The target is an S1 motif domain-containing protein, with this sequence: MTKANFVFLNADDKSIQMYFEVEKEIVEVKWGNPDYIADHLAQFGVKNADELSDKLTKLGAVEIYEFSRKTKEGKQISGWSVDKPFPEASKPEKGIIAGKIVEVVTNDFKVAVLVELKDKSVFTVVRGFSVYDPKNKKMYPMAHKRKALLAAFNIKDFSELKKGDDITFIRQQAGENYYYVPELG

We start from this 92-residue minibinder: QTARERHRAARRLYRLNTAYIRSGRPELAVAYSRRVVAGFPDSKQVQDLLADFVRAVERGESEEVVLSAFRRLFLLIFLNGPGDGDDDYNLN

In silico complex, binder last:
Amino acid sequence: MTKANFVFLNADDKSIQMYFEVEKEIVEVKWGNPDYIADHLAQFGVKNADELSDKLTKLGAVEIYEFSRKTKEGKQISGWSVDKPFPEASKPEKGIIAGKIVEVVTNDFKVAVLVELKDKSVFTVVRGFSVYDPKNKKMYPMAHKRKALLAAFNIKDFSELKKGDDITFIRQQAGENYYYVPELG
Amino acid sequence: QTARERHRAARRLYRLNTAYIRSGRPELAVAYSRRVVAGFPDSKQVQDLLADFVRAVERGESEEVVLSAFRRLFLLIFLNGPGDGDDDYNLN
């Protein structure tokens, strides 16, 4: 991360290019995807490029972040961003994953559990107890699947899964993905 | 839409809104959430959780309360997706 002084920006209907000075060099931060410009502006609490310019001028100096990534075509690209990068994702340990329940939501067809590990990485575990009819685009609940899942969690109802509780899953591999089987006790 | 594309979209929504909330800009998380929720106009549950999230932000509730309301909305959005299979993924 690097502290940079805002100099000016340009904008057109497709992009916003912001220019910053870092130690006597001018660097560019470009928002070049028109599908995301509104989200970027909203991130800064402004409605348009003029308001962005006014806000950056008032701030004077901001944190900017160097990035480097590879496109799907294999081309290496690098640049600067005004968005702080997310923490790098940690890989789950093989076998047993232990954490705390952050949130639980359920409906007639599925339950979703958000789990936070000690390293602050976050996993979503979704389990279904329904079947989808693609012809009629309709979900049907399946009582035997729901009962089996409740037994696997050793609970009588999903409301017994409480925010802050310790929870353990056994991580298993299915192709290129992992899934997590509850392990209680 | 493939599982990989769904996971990428989910990570984007979670990461951006978490960053907005933690940087003291929860109104930006509300704006993004409204755009996503526009794809679920017939789900009362999604609309109710969006309303809870908006209310927490408008009342100036603590970061923890606002983040919790967003996380519940986030999880419910995935419950309303098509398919009946299990789906586990890293959000980081």

Every structure and binding effect here is a prediction from computer-built interfaces, not a measurement.

We begin with L28E, in the binder's second helix, where the leucine only grazes target A42, Q43 and G45. Computed binding is essentially unchanged, so the starting design remains our baseline, the best so far. The glutamate finds no lasting partner, which suggests that this position contributes little.

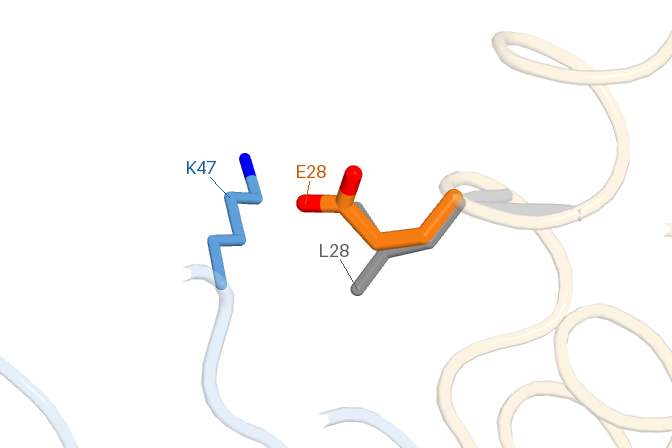
L28E near target K47, with the old binder laid onto the new pose, the old side chain gray, the new one orange and the target blue. Each close-up shows one of several predicted models, with close polar atoms joined by dashes; the discussion ignores those that don't recur across predictions.

D88T is in the binder's strand, where the aspartate forms a salt bridge with target R127, rests against target Y180 and hydrogen-bonds to its backbone. The modelled interface improves, and this becomes the baseline. Threonine keeps only the packing against Y180. Its branched side chain favors strands, which may outweigh the lost polar contacts.

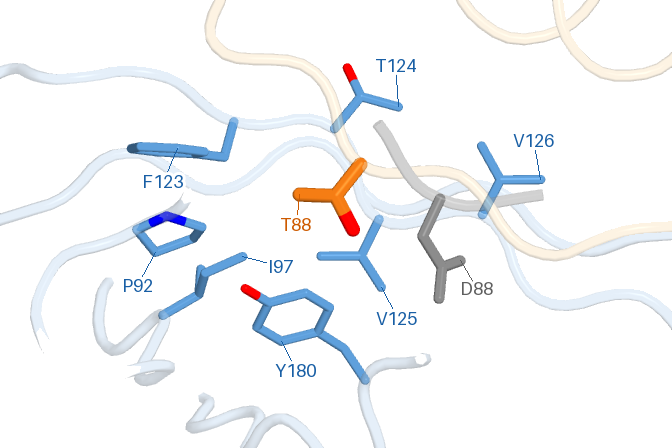
D88T among target P92, I97, F123 to V126 and Y180.

In the first helix, R15K replaces an arginine lying against target F86. The variant is about as likely to bind, by the model, and we keep arginine. Lysine leaves F86 and merely brushes target Q43, so the F86 contact looks dispensable.

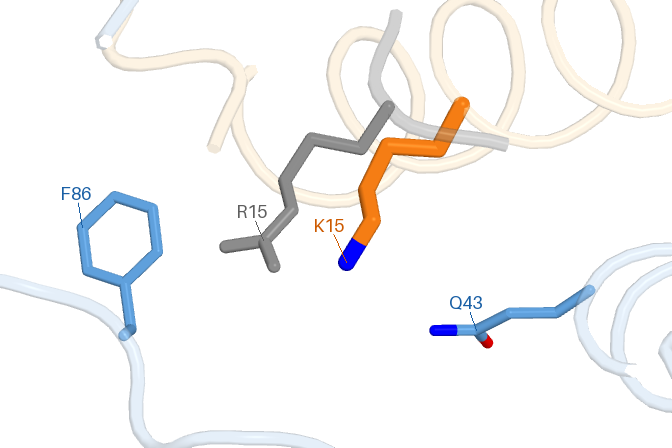
R15K with target Q43 and F86.

Now take L79R, in the fourth helix. The leucine nestles among target V105, T106, N107, K110, V111 and A112. Computed binding goes down sharply, and leucine stays. The variant cannot be placed reliably on the target, probably because a long, charged side chain does not fit this largely nonpolar pocket.

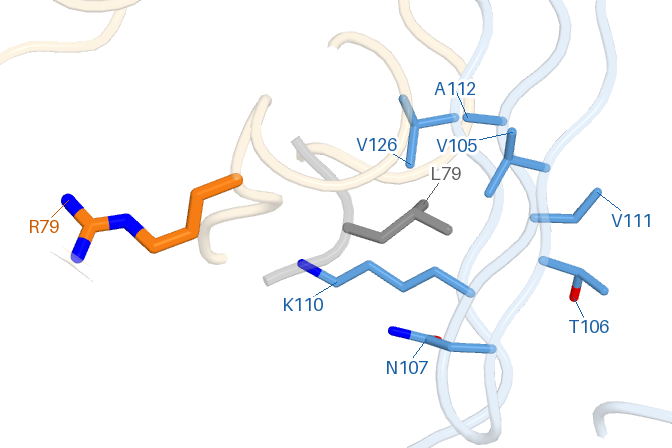
L79R laid onto the earlier design's pose, with target V105 to N107, K110 to A112 and V126.

Back on the strand, D87A changes a residue whose backbone hydrogen-bonds to that of target V126. The two designs perform alike in silico, so the baseline stands. Alanine makes the same bond, which needs no particular side chain, and binder N92 picks up a contact with target A89.

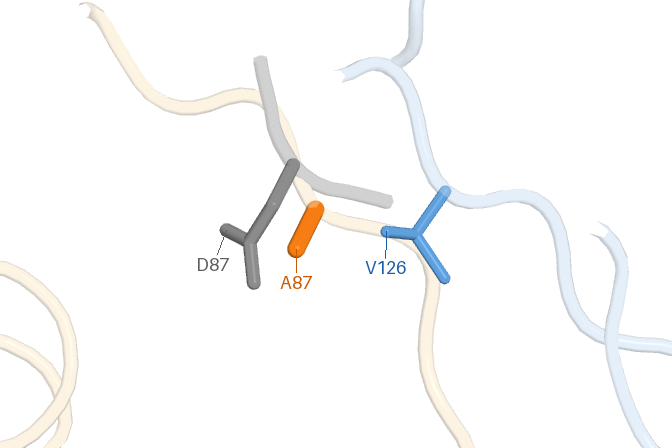
D87A beside target V126.

F78M alters a fourth-helix phenylalanine in faint contact with target K110. This variant is superior by the score, and we carry it forward. Methionine lightly touches target V126, and elsewhere binder Y20 gains a hydrogen bond to the backbone of target Q43. A flexible nonpolar chain may settle more easily than a rigid ring, though such light contacts explain little.

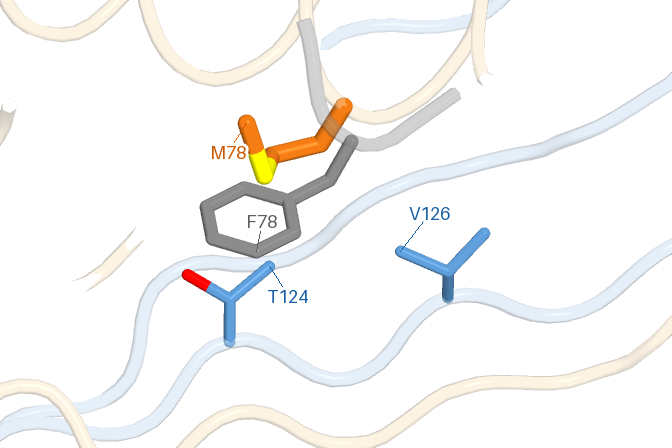
F78M with target T124 and V126.

At the binder's C-terminus, N92D replaces an asparagine that lies against target S121 and hydrogen-bonds to the backbone of target V122. The modelled interface deteriorates, so asparagine stays. Aspartate keeps both contacts, but binder R12 loses target Y36, and the hydrogen bonds from binder Y20 and S68 to target Q43 and K163, respectively, disappear. The added charge may be unwelcome, but the local contacts do not show why.

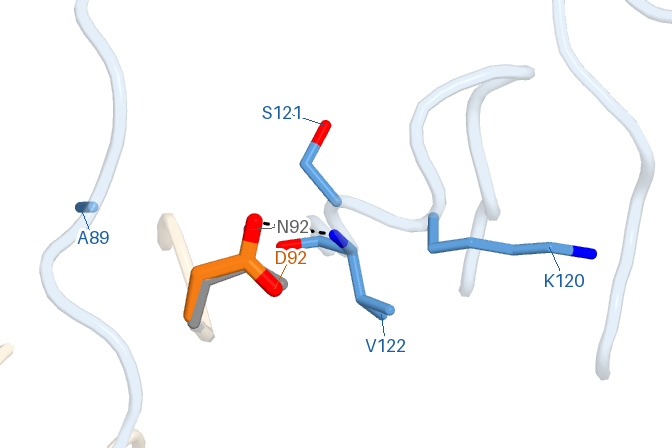
N92D with target A89 and K120 to V122, the old binder laid onto the new pose.

D87E lengthens the strand residue paired with target V126. Computed binding holds level, and we keep aspartate. The backbone pairing survives, although binder Y20 loses its bond to target Q43. As with alanine, the main chain seems to do the work here.

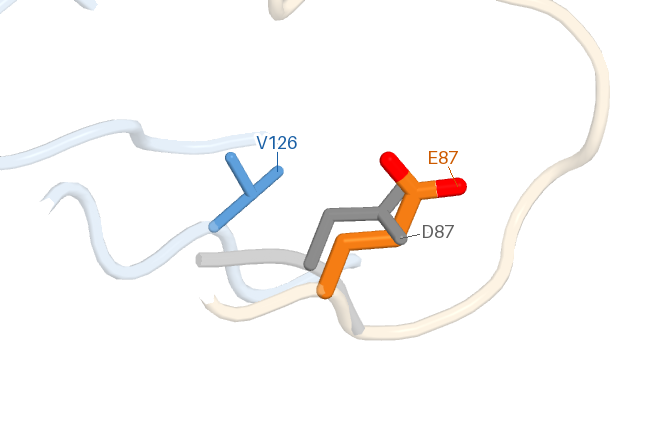
D87E beside target V126.

R72Y takes us to a fourth-helix arginine that lies across target E103 and V105, close to the like charge of target K163. The variant is far less likely to bind, by the model, and is set aside. Tyrosine retains only V105. Binder R71 also loses target E103, binder S68 loses target K163, and binder L75 loses target T124. A positive side chain beside the acidic E103 probably helps seat the helix, despite the nearby lysine.

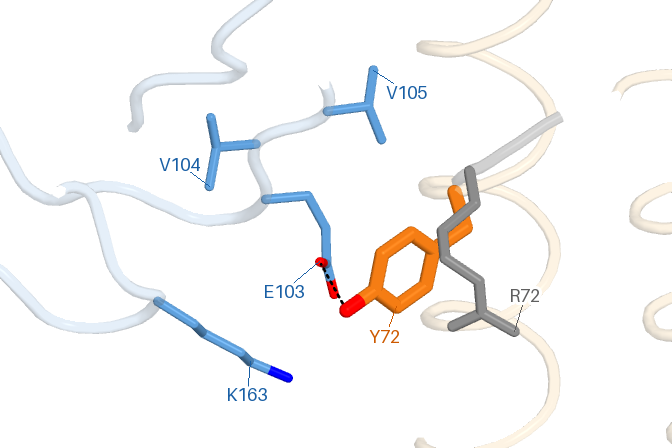
R72Y with target E103, V104, V105 and K163.

One turn along, L76F changes a leucine resting on target V105. It underperforms in silico, leaving the baseline as it is. Phenylalanine still meets V105, while binder Y20 loses its bond to target Q43. The extra bulk may nudge the binder out of position.

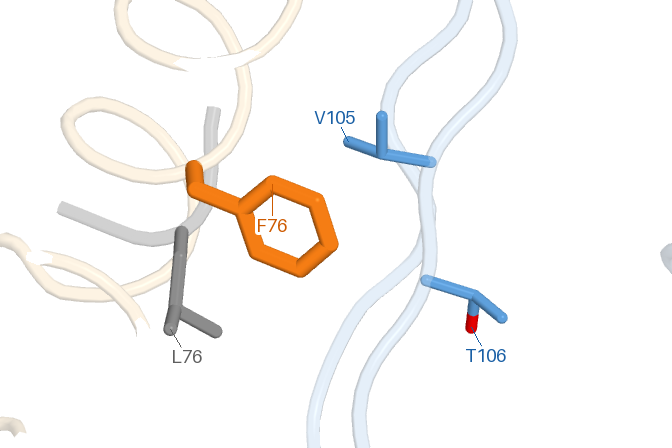
L76F with target V105 and T106.

L79V/G81M/D86N combines three substitutions. Binder L79 occupies the pocket around target V105 and A112, and in the following loop G81 bonds through its backbone to target K110. Binder D86 forms a salt bridge with target R127, touches target Y179 and bonds to the backbone of target G128. Computed binding goes up greatly, and all three enter the baseline.

Valine sits against target N107, K110, V111 and A112, adding a backbone hydrogen bond to N107. Methionine preserves the K110 bond, and asparagine trades the salt bridge for a hydrogen bond while keeping G128 and Y179. Binder G85 now pairs its backbone with target G128, and binder P82 and A19 reach target Y132 and F86, though contacts with target Q43, K163 and V131 are lost. The helix end and loop may fit more closely, but this variant alone cannot tell us which substitution is responsible.

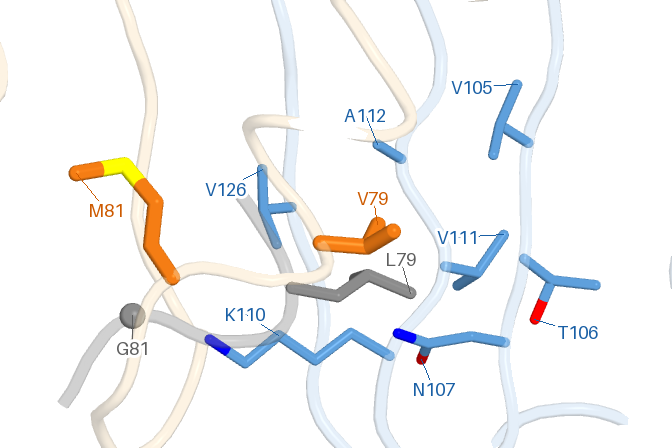
L79V and G81M with target V105 to N107, K110 to A112 and V126.

R12A/S68A/D87E spans separate parts of the binder. R12 contacts target Y36 and forms a salt bridge with target D39, S68 hydrogen-bonds to target E103, and D87 pairs with target V126. The variant is comparable by the score and is not adopted. Both alanines give up the polar bonds, while glutamate keeps the pairing. Binder L16 gains target Q43, as binder A19 and N92 lose target F86 and A89. The removed bonds seem expendable, unless opposing effects cancel.

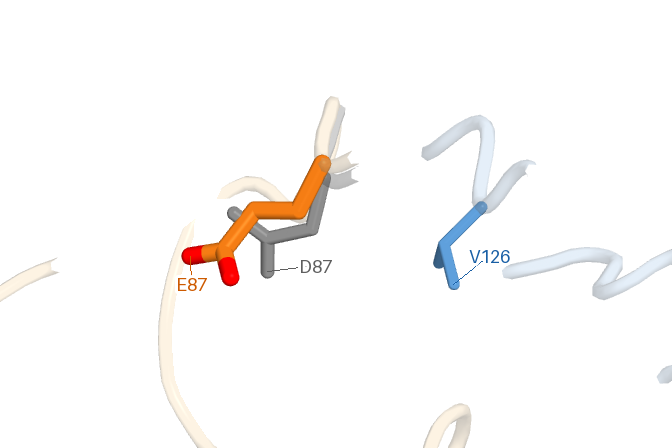
D87E, from the combined variant, beside target V126.

With R15P we return to the first-helix arginine against target F86. The modelled interface deteriorates badly, and arginine stays. Proline still touches F86, but contacts shift elsewhere: the binder gains some around target A38, D39 and Q43, while its Y14, L75 and G85 lose target V122, T124 and G128, respectively. Since lysine is tolerated, the likely cause is proline distorting the helix, as it lacks the amide hydrogen that helical bonding requires.

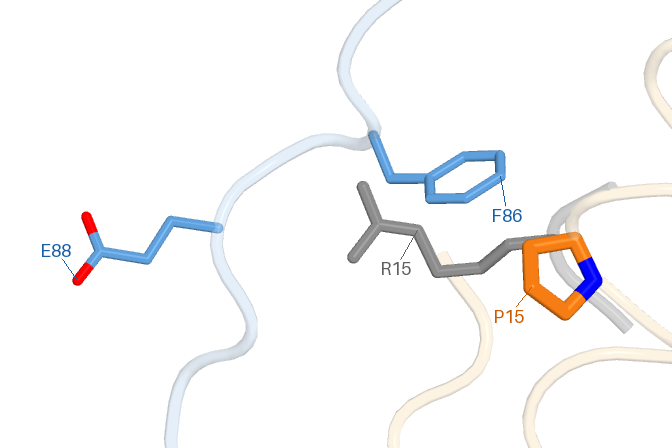
R15P with target F86 and E88.

M78R replaces the methionine that skims target K110 and V126. The variant is far inferior by the score, so we retain methionine. Arginine makes the same faint contacts, but binder A19, L75 and Y89 lose their packing with target F86, T124 and V126. A positive charge between a lysine and a nonpolar valine is plausibly costly. Notice that a position can be sensitive even when its contacts are slight.

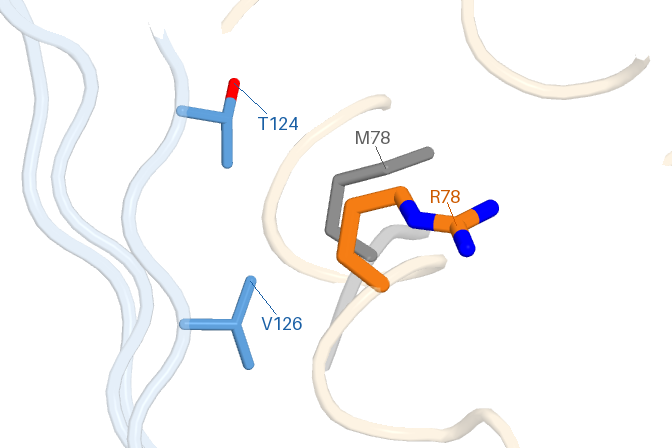
M78R with target T124 and V126.

V79L reverses one part of the earlier triple substitution, removing the valine that bonds to target N107 and fits against target K110, V111 and A112. Computed binding goes down, and valine remains. Leucine touches more of the pocket, including target V105 and T106, yet binder P82 loses target Y132 and binder N86 loses its bond to target G128. So valine earns some of the earlier credit, perhaps because its smaller size lets the following loop settle.

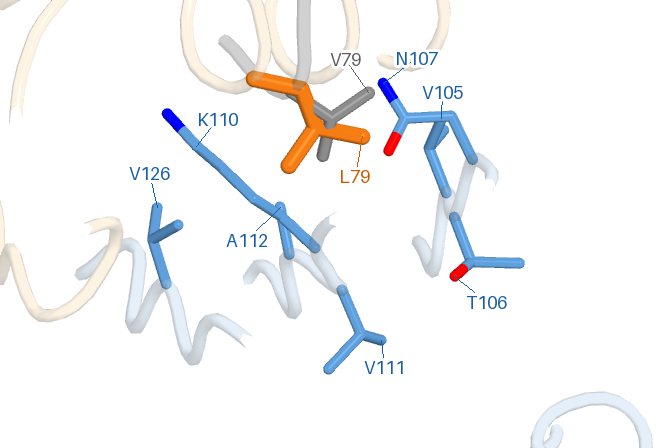
V79L with target V105 to N107, K110 to A112 and V126.

L76A shortens the leucine that leans on target V105. This variant outperforms the baseline in silico and takes its place. Alanine hardly reaches V105, but binder V79 now does, and binder Q45 gains hydrogen bonds to target N107 and the backbone of target T106. Binder R12 loses target Y36. Taken with the phenylalanine result, this suggests that less bulk at 76 lets other residues approach the target.

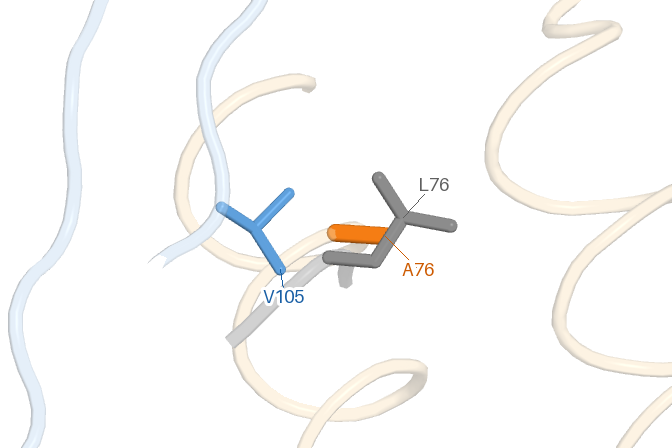
L76A beside target V105.

Y14F/Y20I/N92H changes the first helix and the tail. Binder Y14 lies against target L114 and V122, and binder Y20 hydrogen-bonds to the backbone of target A42 and Q43. Binder N92 touches target S121 and bonds to the backbone of target V122. The variant is less likely to bind, by the model, and is not kept. Phenylalanine preserves the packing, isoleucine touches Q43 without hydrogen bonds, and histidine meets target A89 and S121 but drops the V122 bond. The missing bonds may explain the decline, despite new contacts with target F44 and K110, but we cannot single out one substitution.

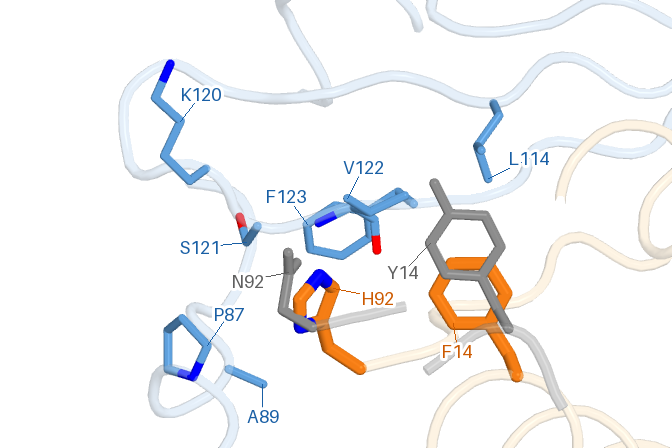
N92H and Y14F with target P87, A89, L114 and K120 to F123.

The best design overall carries L76A/F78M/L79V/G81M/D86N/D88T. It is far more likely to bind than the start, by the model, and its interface is predicted with confidence. Here is its sequence: QTARERHRAARRLYRLNTAYIRSGRPELAVAYSRRVVAGFPDSKQVQDLLADFVRAVERGESEEVVLSAFRRLFLAIMVNMPGDGNDTYNLN

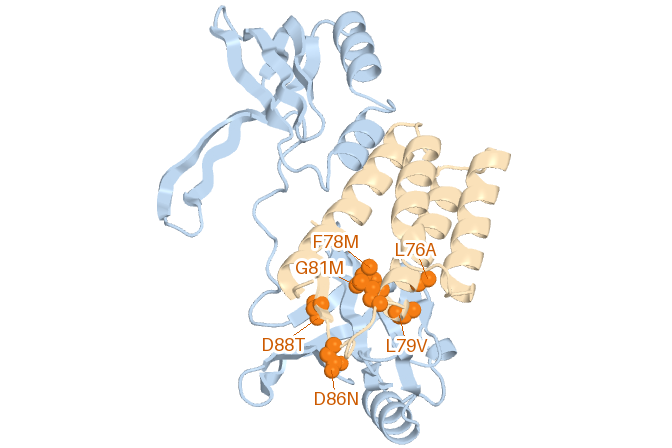
The whole final complex, with the target pale blue, the binder pale orange and side chains that differ from the start as orange spheres.

So what does this target want? The predictions favor a helix laid over the target surface from V102 to L114, with binder R71 and R72 against target E103, a nonpolar L75 on target V104, V105, A112 and L114, and a compact valine at binder 79. They prefer a small side chain at binder 76 and a flexible, nonpolar one at 78.

They also favor a strand and tail that pair binder 87, 89 and 91 with the backbone of target V126, T124 and V122. Binder 87 accepts alanine or either acid, while threonine at 88 and asparagine at 92 are preferred to aspartate. Binder M81 and N86 hold the loop against target K110, R127 and G128, and binder Y14 and Y20 supply aromatic packing and hydrogen bonds, though the evidence for these four comes only from combined substitutions.

On the binder, the predictions argue against arginine at 78 or 79, aromatic replacements at 72 or 76, and proline at 15 in the first helix.